# Antibody side chains against an oxidative damage protection protein

The target is the oxidative damage protection protein from Acidobacteriota.

Target sequence: MNGATVACARCGRSGAPALAKAPVPGPLGVEIRARVCSECWAEWRSVEVMAINELRLNFMDPSAQDILAAEMRRFLGLDGAPGTEPEKNPDPR

Starting antibody Fv, with heavy (HC) and light (LC) chains each numbered sequentially: VH: QVQLVQSGAEVKKPGASVKVSCKASGYTFTNAGIHWVRQAPGQGLEWVGWIIPKKGSGFYAQKFRGRVTMTRDTSISTAYMELSRLRSDDTAVYYCARRGDGPDNDGFAYWGRGTLVTVSS VL: QAVLTQPPSVSGAPGQRVTISCTGSSSNIGADNDVHWYQQLPGTAPKLLIYGNNNRPSGVPDRFSGSKSGTSASLAITGLQAEDEADYYCQSLDSKYADKVFGGGTQLTVL

Modelled complex:
């Protein structure tokens, strides 16, 4: 009732606390809410600035949003393509 | 003054794991990422991934996901890279590296001397 | 397998100028990502030679220079000296995966 749960792609728990709403706009936010628990999202928030600084992201450059999204997806376990395993079964979540 | 000192050479059999260390000095360890780059004999450089030392958060190249883990111990300013389920084509020198100083230099300005890992049956 | 393409070797005589090309794609150099260059002498770790396309770290002579255009980058070395004989690598960032990506390396021979 007070805490929907999710099968979290990052930590692997099947009953982890879900996010109450999509944390960013658009399809990425929908994907994060569906596949990432609130605790793992909070971990990303705690490292996001450090990743921006290390990668020297300047949001005046058109590619910076894409790079940050790629690092976020890698961190959260959402970088998605099982590359070498194209038949990877649909994740039941 | 910035130095990255790596652990010594390792010989492993296929299927084993190896853990390479990289001790940092000459700067505040938690202020910059540690990257790992490998070089197979006679081959080029290949990026493995990096770790945020302040949080211990690792970011891995796709090729190595599922087999590599990066960790650190902030009390001794040391980063670690562990590679599991080794195979002969993992034979390489493994370097740790850090970005340059200042906001404009994200090239790898500081390198360890490398750790040779040999995987042979 | 290198993501960025470099010639396997180049050569030049002492005092001459050589260039080393580095060709990427729309997802790395072509996404306006910076290119860095490294020199590697035999048996040693790489050394940062050029960062941010065209900046020299302290201690790198001004006869080394870099440029970037479109999906490619170039390292130029003028006034070649015997100690320039080494392997040279370019490096950039892939915007799709946030991977650091390297060229395959170029062996420079000074004749």
């Amino acid at each position: 009732m007070n805490g929907a749960t999710v099968a979290c792609a990052r930590c692997g728990r099947s009953g982890a606390p879900a996010l109450a709403k999509a944390p960013v706009p658009g399809p990425l936010g929908v994907e994060i809410r569906a596949r990432v628990c609130s605790e793992c999202w909070a971990e990303w928030r705690s490292v996001e600035v450090m990743a921006i600084n290390e990668l020297r992201l300047n949001f005046m450059d058109p590619s910076a949003q894409d790079i940050l999204a790629a690092e976020m997806r890698r961190f959260l376990g959402l970088d998605g393509a099982p590359g070498t395993e194209p038949e990877k079964n649909p994740d039941p979540r | 003054q910035v130095q990255l000192v790596q652990s010594g050479a390792e010989v492993k059999k296929p299927g084993a794991s190896v853990k390479v260390s990289c001790k940092a000095s000459g700067y505040t360890f938690t202020n910059a990422g540690i990257h790992w780059v490998r070089q197979a004999p006679g081959q080029g450089l290949e990026w493995v991934g990096w770790i945020i030392p302040k949080k211990g958060s690792g970011f891995y190249a796709q090729k190595f996901r599922g087999r590599v883990t990066m960790t650190r111990d902030t009390s001794i300013s040391t980063a670690y890279m562990e590679l599991s389920r080794l195979r002969s084509d993992d034979t390489a020198v493994y370097y740790c590296a850090r970005r340059g100083d200042g906001p404009d230099n994200d090239g790898f300005a500081y390198w360890g001397r490398g750790t040779l890992v040999t995987v042979s049956s | 397998q290198a993501v960025l393409t470099q010639p396997p070797s180049v050569s030049g005589a002492p005092g001459q100028r050589v260039t080393i090309s580095c060709t990427g794609s729309s997802s790395n150099i072509g996404a306006d990502n910076d290119v860095h260059w490294y020199q590697q002498l035999p048996g040693t770790a790489p050394k940062l030679l050029i960062y941010g396309n065209n900046n020299r770290p302290s201690g790198v002579p001004d006869r080394f220079s870099g440029s970037k255009s479109g999906t490619s980058a170039s390292l130029a070395i003028t006034g070649l000296q015997a100690e320039d004989e080494a392997d040279y690598y370019c490096q950039s960032l892939d915007s799709k995966y946030a991977d650091k990506v390297f060229g395959g390396g170029t062996q420079l021979t000074v004749l």

Every structure and binding outcome here comes from a computed prediction of the interface rather than a measurement.

## 1. HC Ile52 to Pro

HC Ile52, in CDR-H2, rests against target Val47 and Met50. With proline, the candidate is predicted to bind far more weakly than the starting design, which remains the reference. No reliable pose emerges. Proline probably covers this hydrophobic helix surface poorly, and its ring may distort the loop.

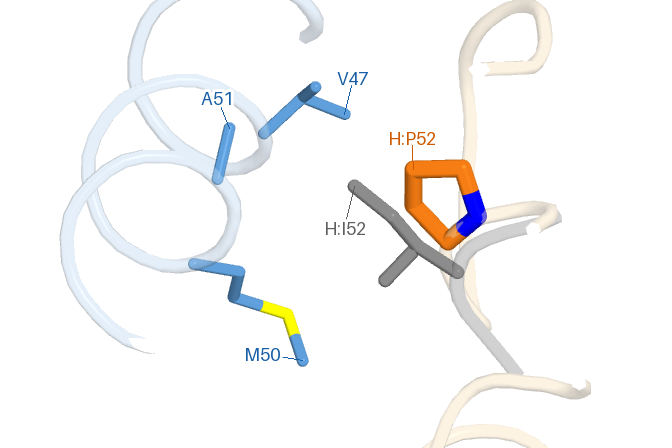
HC Ile52 to Pro near target Val47, Met50 and Ala51, with the old side chain gray, the new one orange and target residues blue. Each close-up shows one of several predicted models, with close polar atoms joined by dashes; the text follows the consensus of the predictions, so the two can differ.

## 2. LC Asp32 to Gly

LC Asp32, in CDR-L1, holds its negative charge close to that of target Asp61. Glycine brings a large predicted gain, and this candidate becomes the reference.

The glycine makes no lasting contact, so relief of repulsion is the likely benefit. Elsewhere, HC Arg99 trades a hydrogen bond to the backbone of target Asn53 for a salt bridge with target Glu54, and settles against the like-charged target Arg56. LC Asp34 loses its salt bridge to that arginine, and HC Phe59 leaves target Arg74.

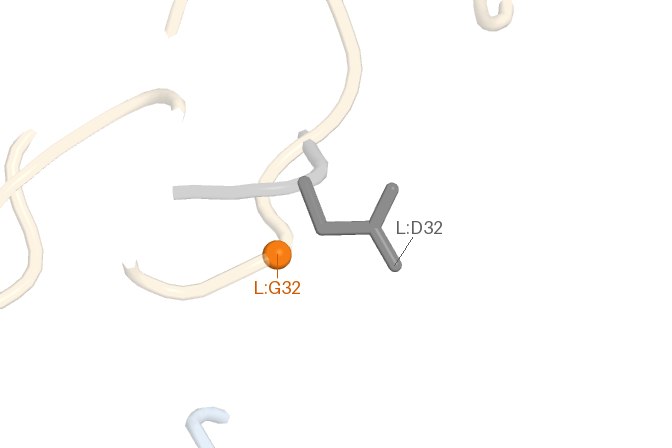
LC Asp32 to Gly, with no target residue near enough to draw.

## 3. HC Ala32 to Asn and HC Arg99 to Gln

HC Ala32, in CDR-H1, grazes target Glu54. HC Arg99, in CDR-H3, pairs with that glutamate while lying against target Arg56. Together the mutations are predicted to strengthen binding, and both enter the reference.

The pose shifts, and HC Gln99 hydrogen-bonds to both the side chain and backbone of target Glu54, which HC Asn32 only brushes. A neutral amide may satisfy the glutamate without repelling the nearby arginine, although neither mutation is tested alone.

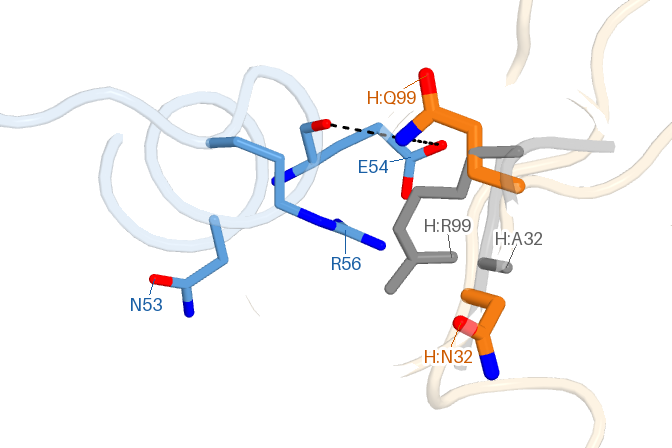
HC Arg99 to Gln and HC Ala32 to Asn, with target Asn53, Glu54 and Arg56.

## 4. LC Ala98 to Asp

LC Ala98, in CDR-L3, nestles against target Ala70 and Glu71, and its backbone hydrogen-bonds to target Arg74. The aspartate candidate scores far below the reference and cannot be placed with confidence. A site that fits a methyl group may lack room for a carboxylate, particularly beside a glutamate.

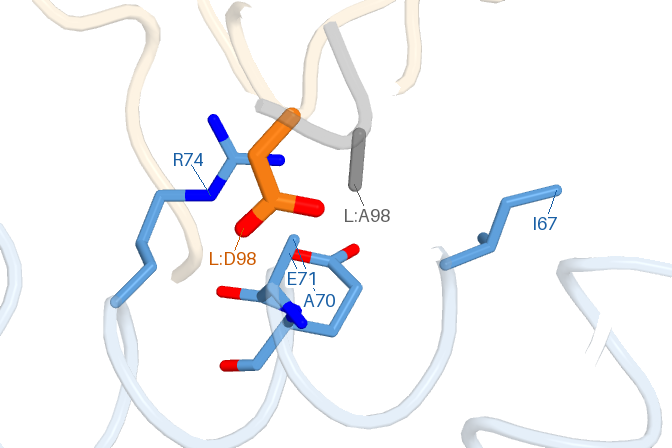
LC Ala98 to Asp, laid onto the earlier pose, with target Ile67, Ala70, Glu71 and Arg74.

## 5. HC Lys55 to Arg and LC Asp99 to Gln

HC Lys55, in CDR-H2, lies across target Val47 and Met50, while LC Asp99, in CDR-L3, forms a salt bridge with target Arg74. The predicted effect is strongly negative, and the pose is uncertain. Glutamine cannot preserve the charge pair, and arginine may fit the hydrophobic patch poorly; either could be responsible.

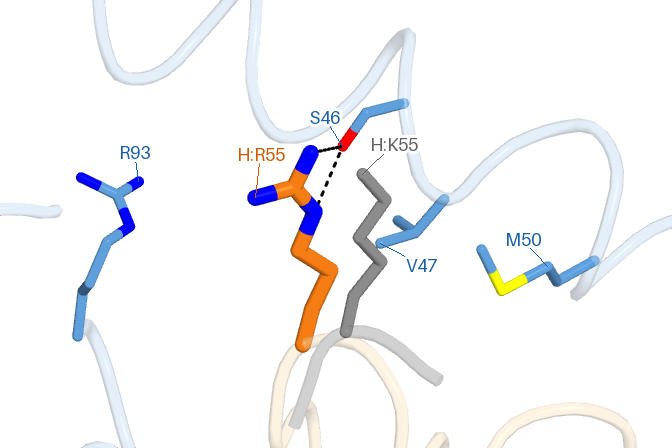
HC Lys55 to Arg, with target Ser46, Val47, Met50 and Arg93.

## 6. HC Gly56 to Trp and LC Ala98 to Met

HC Gly56, in CDR-H2, just reaches target Arg93, and LC Ala98 sits against target Ala70 and Glu71. Enlarging both produces a large predicted loss. There is no dependable pose to inspect, but crowding at either site is plausible, as is the loss of a backbone shape that glycine permits.

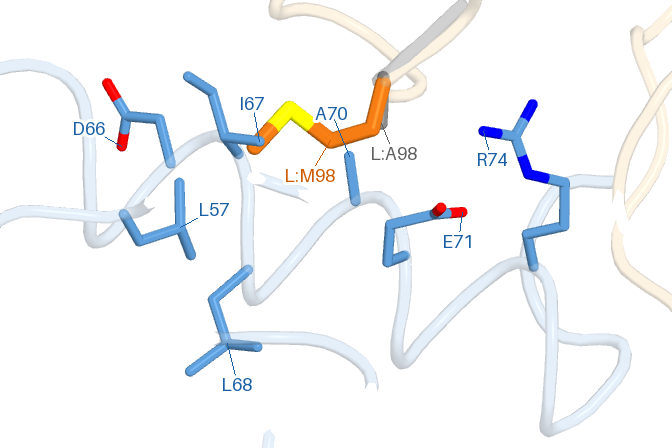
LC Ala98 to Met, laid onto the earlier pose, with target residues including Ile67, Ala70, Glu71 and Arg74.

## 7. HC Asn32 to Lys

HC Asn32 has only a glancing contact with target Glu54. With lysine, the Fv is predicted to bind much more weakly. The new positive charge ends up near target Arg56, suggesting that repulsion outweighs any attraction to the glutamate. Even a peripheral position can be sensitive to charge.

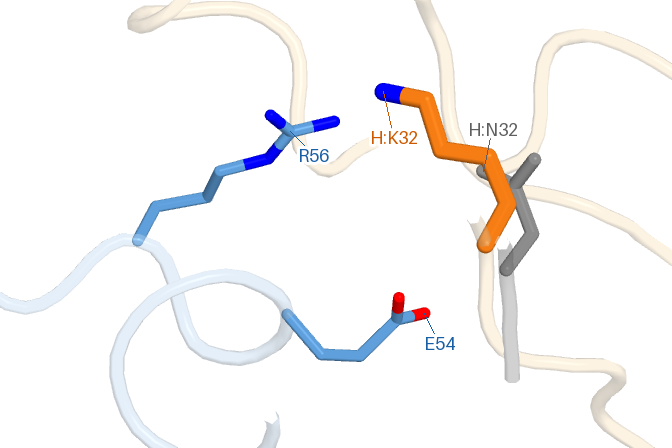
HC Asn32 to Lys, with target Glu54 and Arg56.

## 8. HC Gly58 to Ala

HC Gly58, in CDR-H2, brushes target Arg93. Alanine leaves predicted binding about the same, so the reference stands. The added methyl finds no consistent partner on the target, which probably explains its small effect.

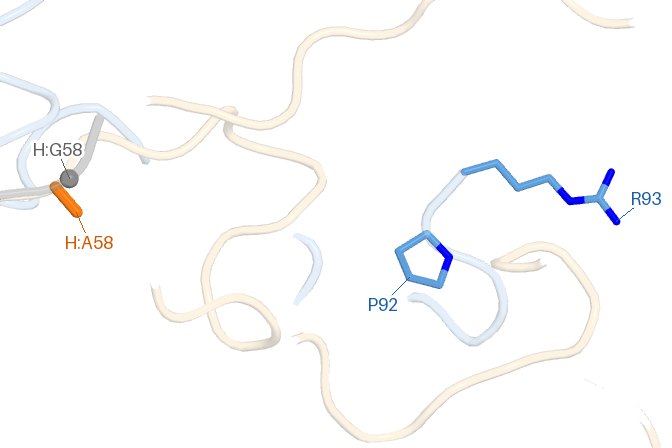
HC Gly58 to Ala, with target Pro92 and Arg93.

## 9. HC Gly100 to Glu and HC Pro103 to Thr

In CDR-H3, HC Gly100 hydrogen-bonds through its backbone to target Arg56, which HC Pro103 lightly touches. The candidate scores about level with the reference and is set aside. Both contacts persist, and the glutamate forms no salt bridge. An opposite charge nearby does not guarantee an ion pair.

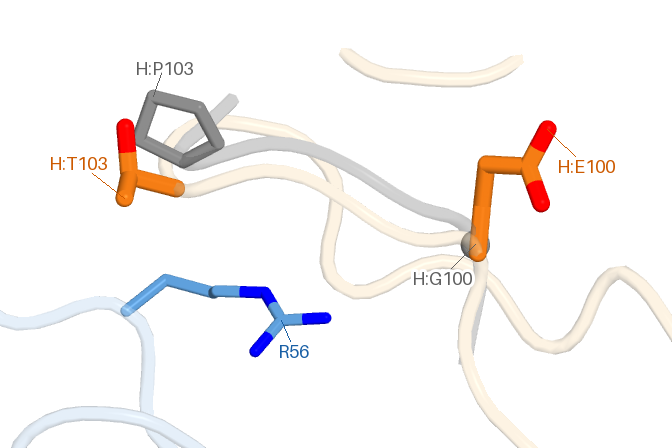
HC Gly100 to Glu and HC Pro103 to Thr, with target Arg56.

## 10. HC Gly100 to Ser and LC Lys96 to Leu

HC Gly100 offers its backbone to target Arg56, and LC Lys96, in CDR-L3, skims target Ala70. The predicted effect is neutral, and neither mutation is kept. Serine retains the hydrogen bond, and leucine remains peripheral. HC position 100 seems tolerant because its contact needs no side chain.

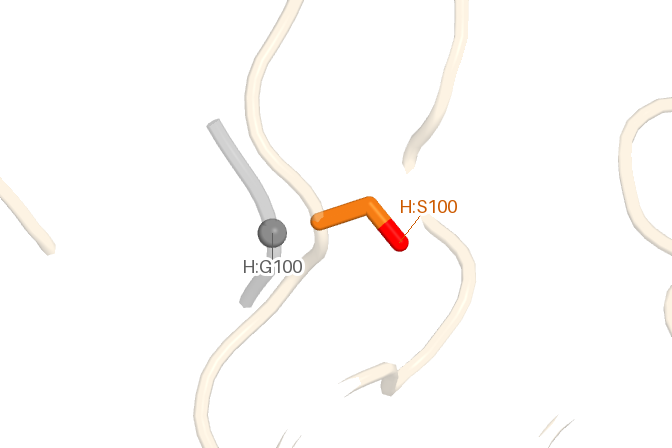
HC Gly100 to Ser, with no target residue within drawing range.

## 11. HC Gly33 to Ala and HC Ser57 to Thr

The backbone of HC Gly33, in CDR-H1, hydrogen-bonds to target Glu54. HC Ser57, in CDR-H2, rests on the target's terminal Arg93 and hydrogen-bonds to its backbone. The pair is predicted to weaken binding.

Alanine keeps the backbone bond and adds packing against target Glu54, while threonine exchanges target Arg93 for target Val47 and Phe75. HC Trp50 gains packing against target Glu71, but HC Asn105 loses its backbone bond to target Arg56. The extra packing may not repay the lost hydrogen bonds.

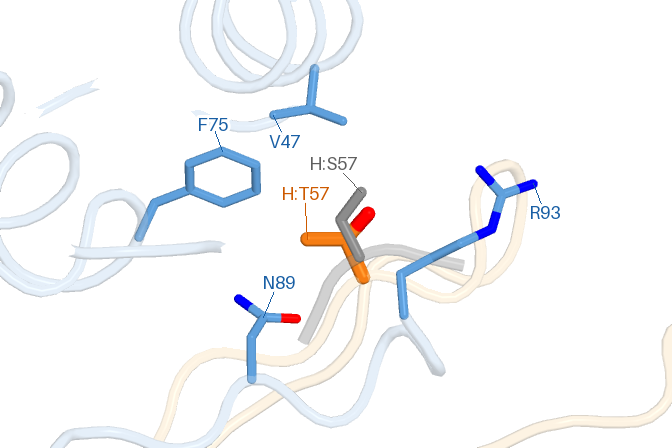
HC Ser57 to Thr, with target Val47, Phe75, Asn89 and Arg93.

## 12. HC Phe59 to Trp

HC Phe59, in CDR-H2, fits among target Trp44, Glu71 and Phe75. The tryptophan candidate scores far below the reference, with no trustworthy pose. Although both residues are aromatic, the larger indole probably exceeds the space that a phenyl ring fills.

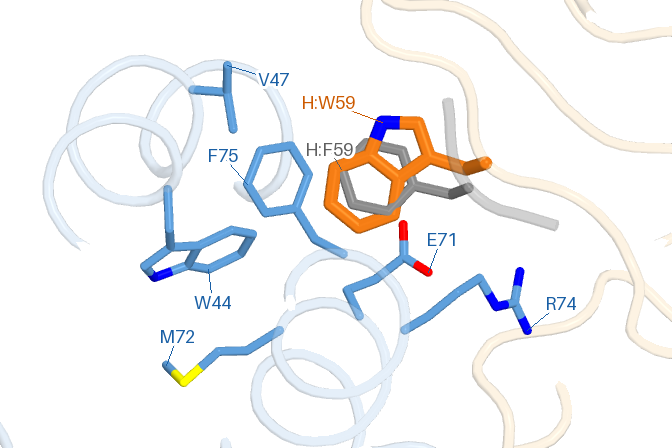
HC Phe59 to Trp, with target residues including Trp44, Glu71, Arg74 and Phe75.

## 13. HC Gln99 to Arg and HC Gly102 to Asp

HC Gln99 hydrogen-bonds to target Glu54, and the backbone of HC Gly102, also in CDR-H3, bonds to target Arg56. The result is a predicted loss.

Arginine still touches target Glu54 but hydrogen-bonds to the backbone of target Asn53 instead. The aspartate has no stable contact, and HC Gly100 and HC Asn105 also lose their bonds to target Arg56. Disruption of this backbone network is a likely cause, and either mutation could produce it.

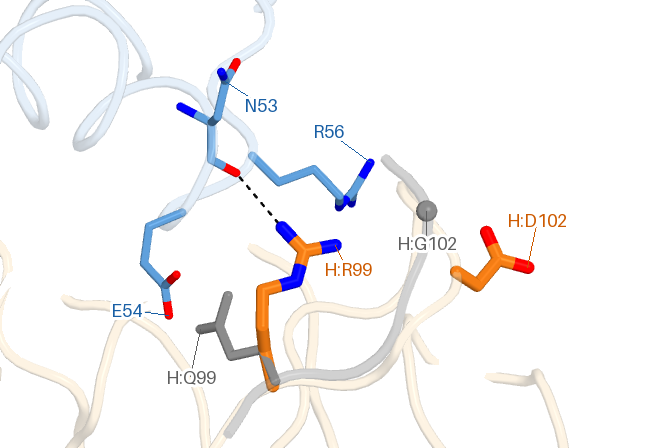
HC Gln99 to Arg and HC Gly102 to Asp, with target Asn53, Glu54 and Arg56.

## 14. HC Lys55 to His and LC Leu93 to Trp

HC Lys55 covers target Val47 and Met50, and LC Leu93, in CDR-L3, meets target Ile67. This candidate is predicted to bind far more weakly, and its placement is unresolved. Histidine lacks lysine's long aliphatic stem and tryptophan may be too bulky, but their effects cannot be separated.

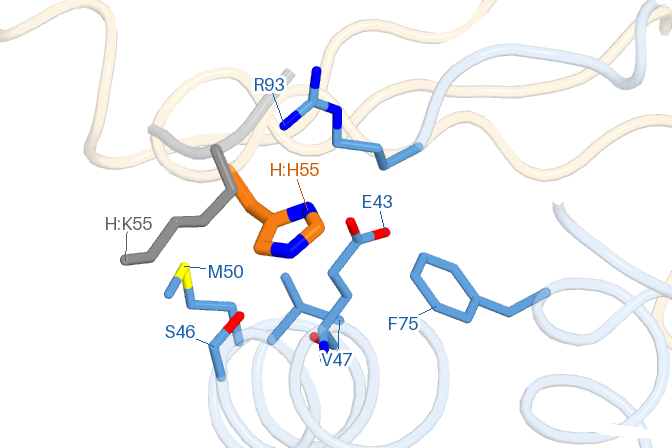
HC Lys55 to His, laid onto the earlier pose, with target residues including Ser46, Val47 and Met50.

## 15. HC Pro53 to Thr and HC Asp106 to Ala

HC Pro53, in CDR-H2, has no regular target contact, while HC Asp106, in CDR-H3, leans on target Arg56. The predicted effect is positive, and both mutations join the reference.

Threonine likewise finds no partner, alanine keeps the packing, and HC Phe59 regains contact with target Arg74. These small differences do not clearly explain the gain. A relaxed loop or the removal of a carboxylate that formed no salt bridge with the target might contribute.

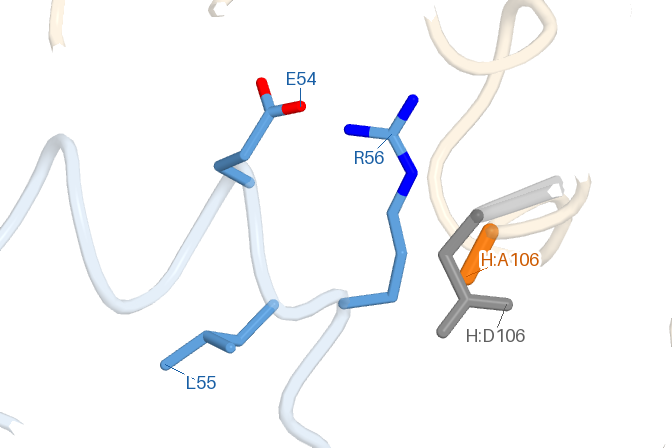
HC Asp106 to Ala, with target Glu54, Leu55 and Arg56.

## 16. HC Gln99 to Lys and LC Ala98 to Lys

HC Gln99 hydrogen-bonds to target Glu54, while LC Ala98 touches target Glu71 and bonds through its backbone to target Arg74. The lysines are predicted to weaken binding greatly.

In a shifted pose, HC Lys99 holds only the backbone of target Glu54. LC Lys98 merely grazes target Arg74, and HC Phe59 loses that contact. Neither mutation is isolated, but the result fits earlier signs against positive charge at HC position 99 and bulk at LC position 98.

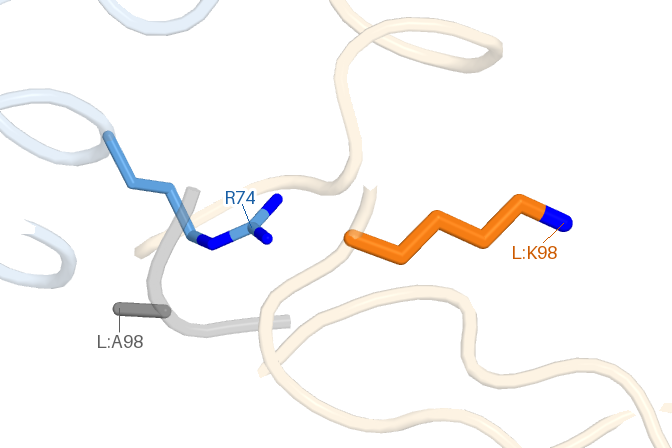
LC Ala98 to Lys, with the old binder laid onto the new pose, beside target Arg74.

## 17. HC Pro103 to Met and LC Tyr97 to Arg

HC Pro103 scarcely reaches target Arg56, and the backbone of LC Tyr97, in CDR-L3, hydrogen-bonds to target Arg74. Predicted binding is essentially unchanged, and the reference stays. Methionine now lies against target Arg56 without evident benefit, while the new arginine preserves the backbone bond, which may explain why it is tolerated.

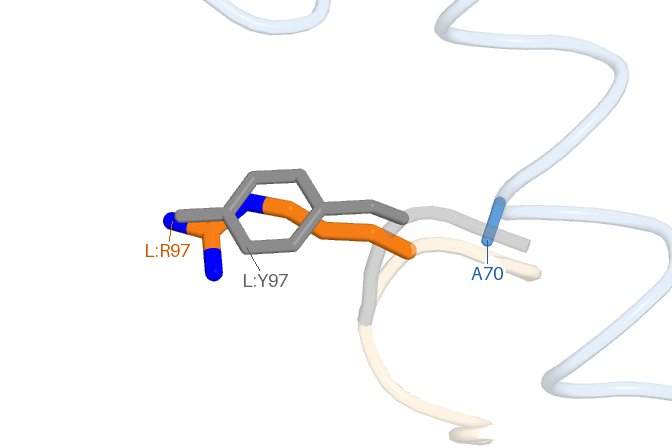
LC Tyr97 to Arg, with target Ala70.

## The resulting design and the target's preferences

Candidate 15 is the best overall and is predicted to bind far more tightly than the start. It carries LC Asp32 to Gly, HC Ala32 to Asn, HC Pro53 to Thr, HC Arg99 to Gln and HC Asp106 to Ala.

Final sequence: VH: QVQLVQSGAEVKKPGASVKVSCKASGYTFTNNGIHWVRQAPGQGLEWVGWIITKKGSGFYAQKFRGRVTMTRDTSISTAYMELSRLRSDDTAVYYCARQGDGPDNAGFAYWGRGTLVTVSS VL: QAVLTQPPSVSGAPGQRVTISCTGSSSNIGAGNDVHWYQQLPGTAPKLLIYGNNNRPSGVPDRFSGSKSGTSASLAITGLQAEDEADYYCQSLDSKYADKVFGGGTQLTVL

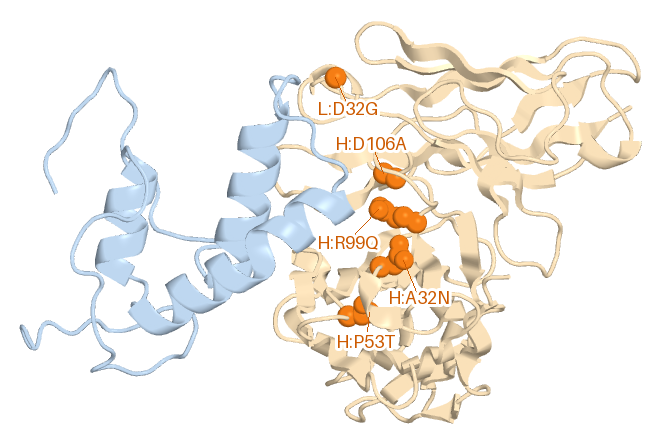
The whole final complex, with the target pale blue, the binder pale orange and side chains that differ from the start as orange spheres.

The predictions favor closely sized nonpolar surfaces against the target's helices. HC Ile52 and the stems of HC Lys54 and HC Lys55 cover the patch around target Met50, HC Trp50 rests on target Ala51 and Glu54, HC Phe59 fits beside target Trp44 and Phe75, and LC Leu93 meets target Ile67.

At the polar sites, they favor hydrogen bonds to target Glu54 from HC Gly33, HC His35 and a neutral HC Gln99. Target Arg56 is held by the CDR-H3 backbone at HC positions 100, 102 and 105. Target Arg74 takes a salt bridge from LC Asp99 and backbone bonds from HC Tyr60, LC Tyr97 and a small LC Ala98.

Single mutations argue against an acid at LC position 32 or 98, lysine at HC position 32, proline at HC position 52 and a larger ring at HC position 59. Paired mutations suggest, less firmly, avoiding positive charge at HC position 99 and long side chains at LC position 98.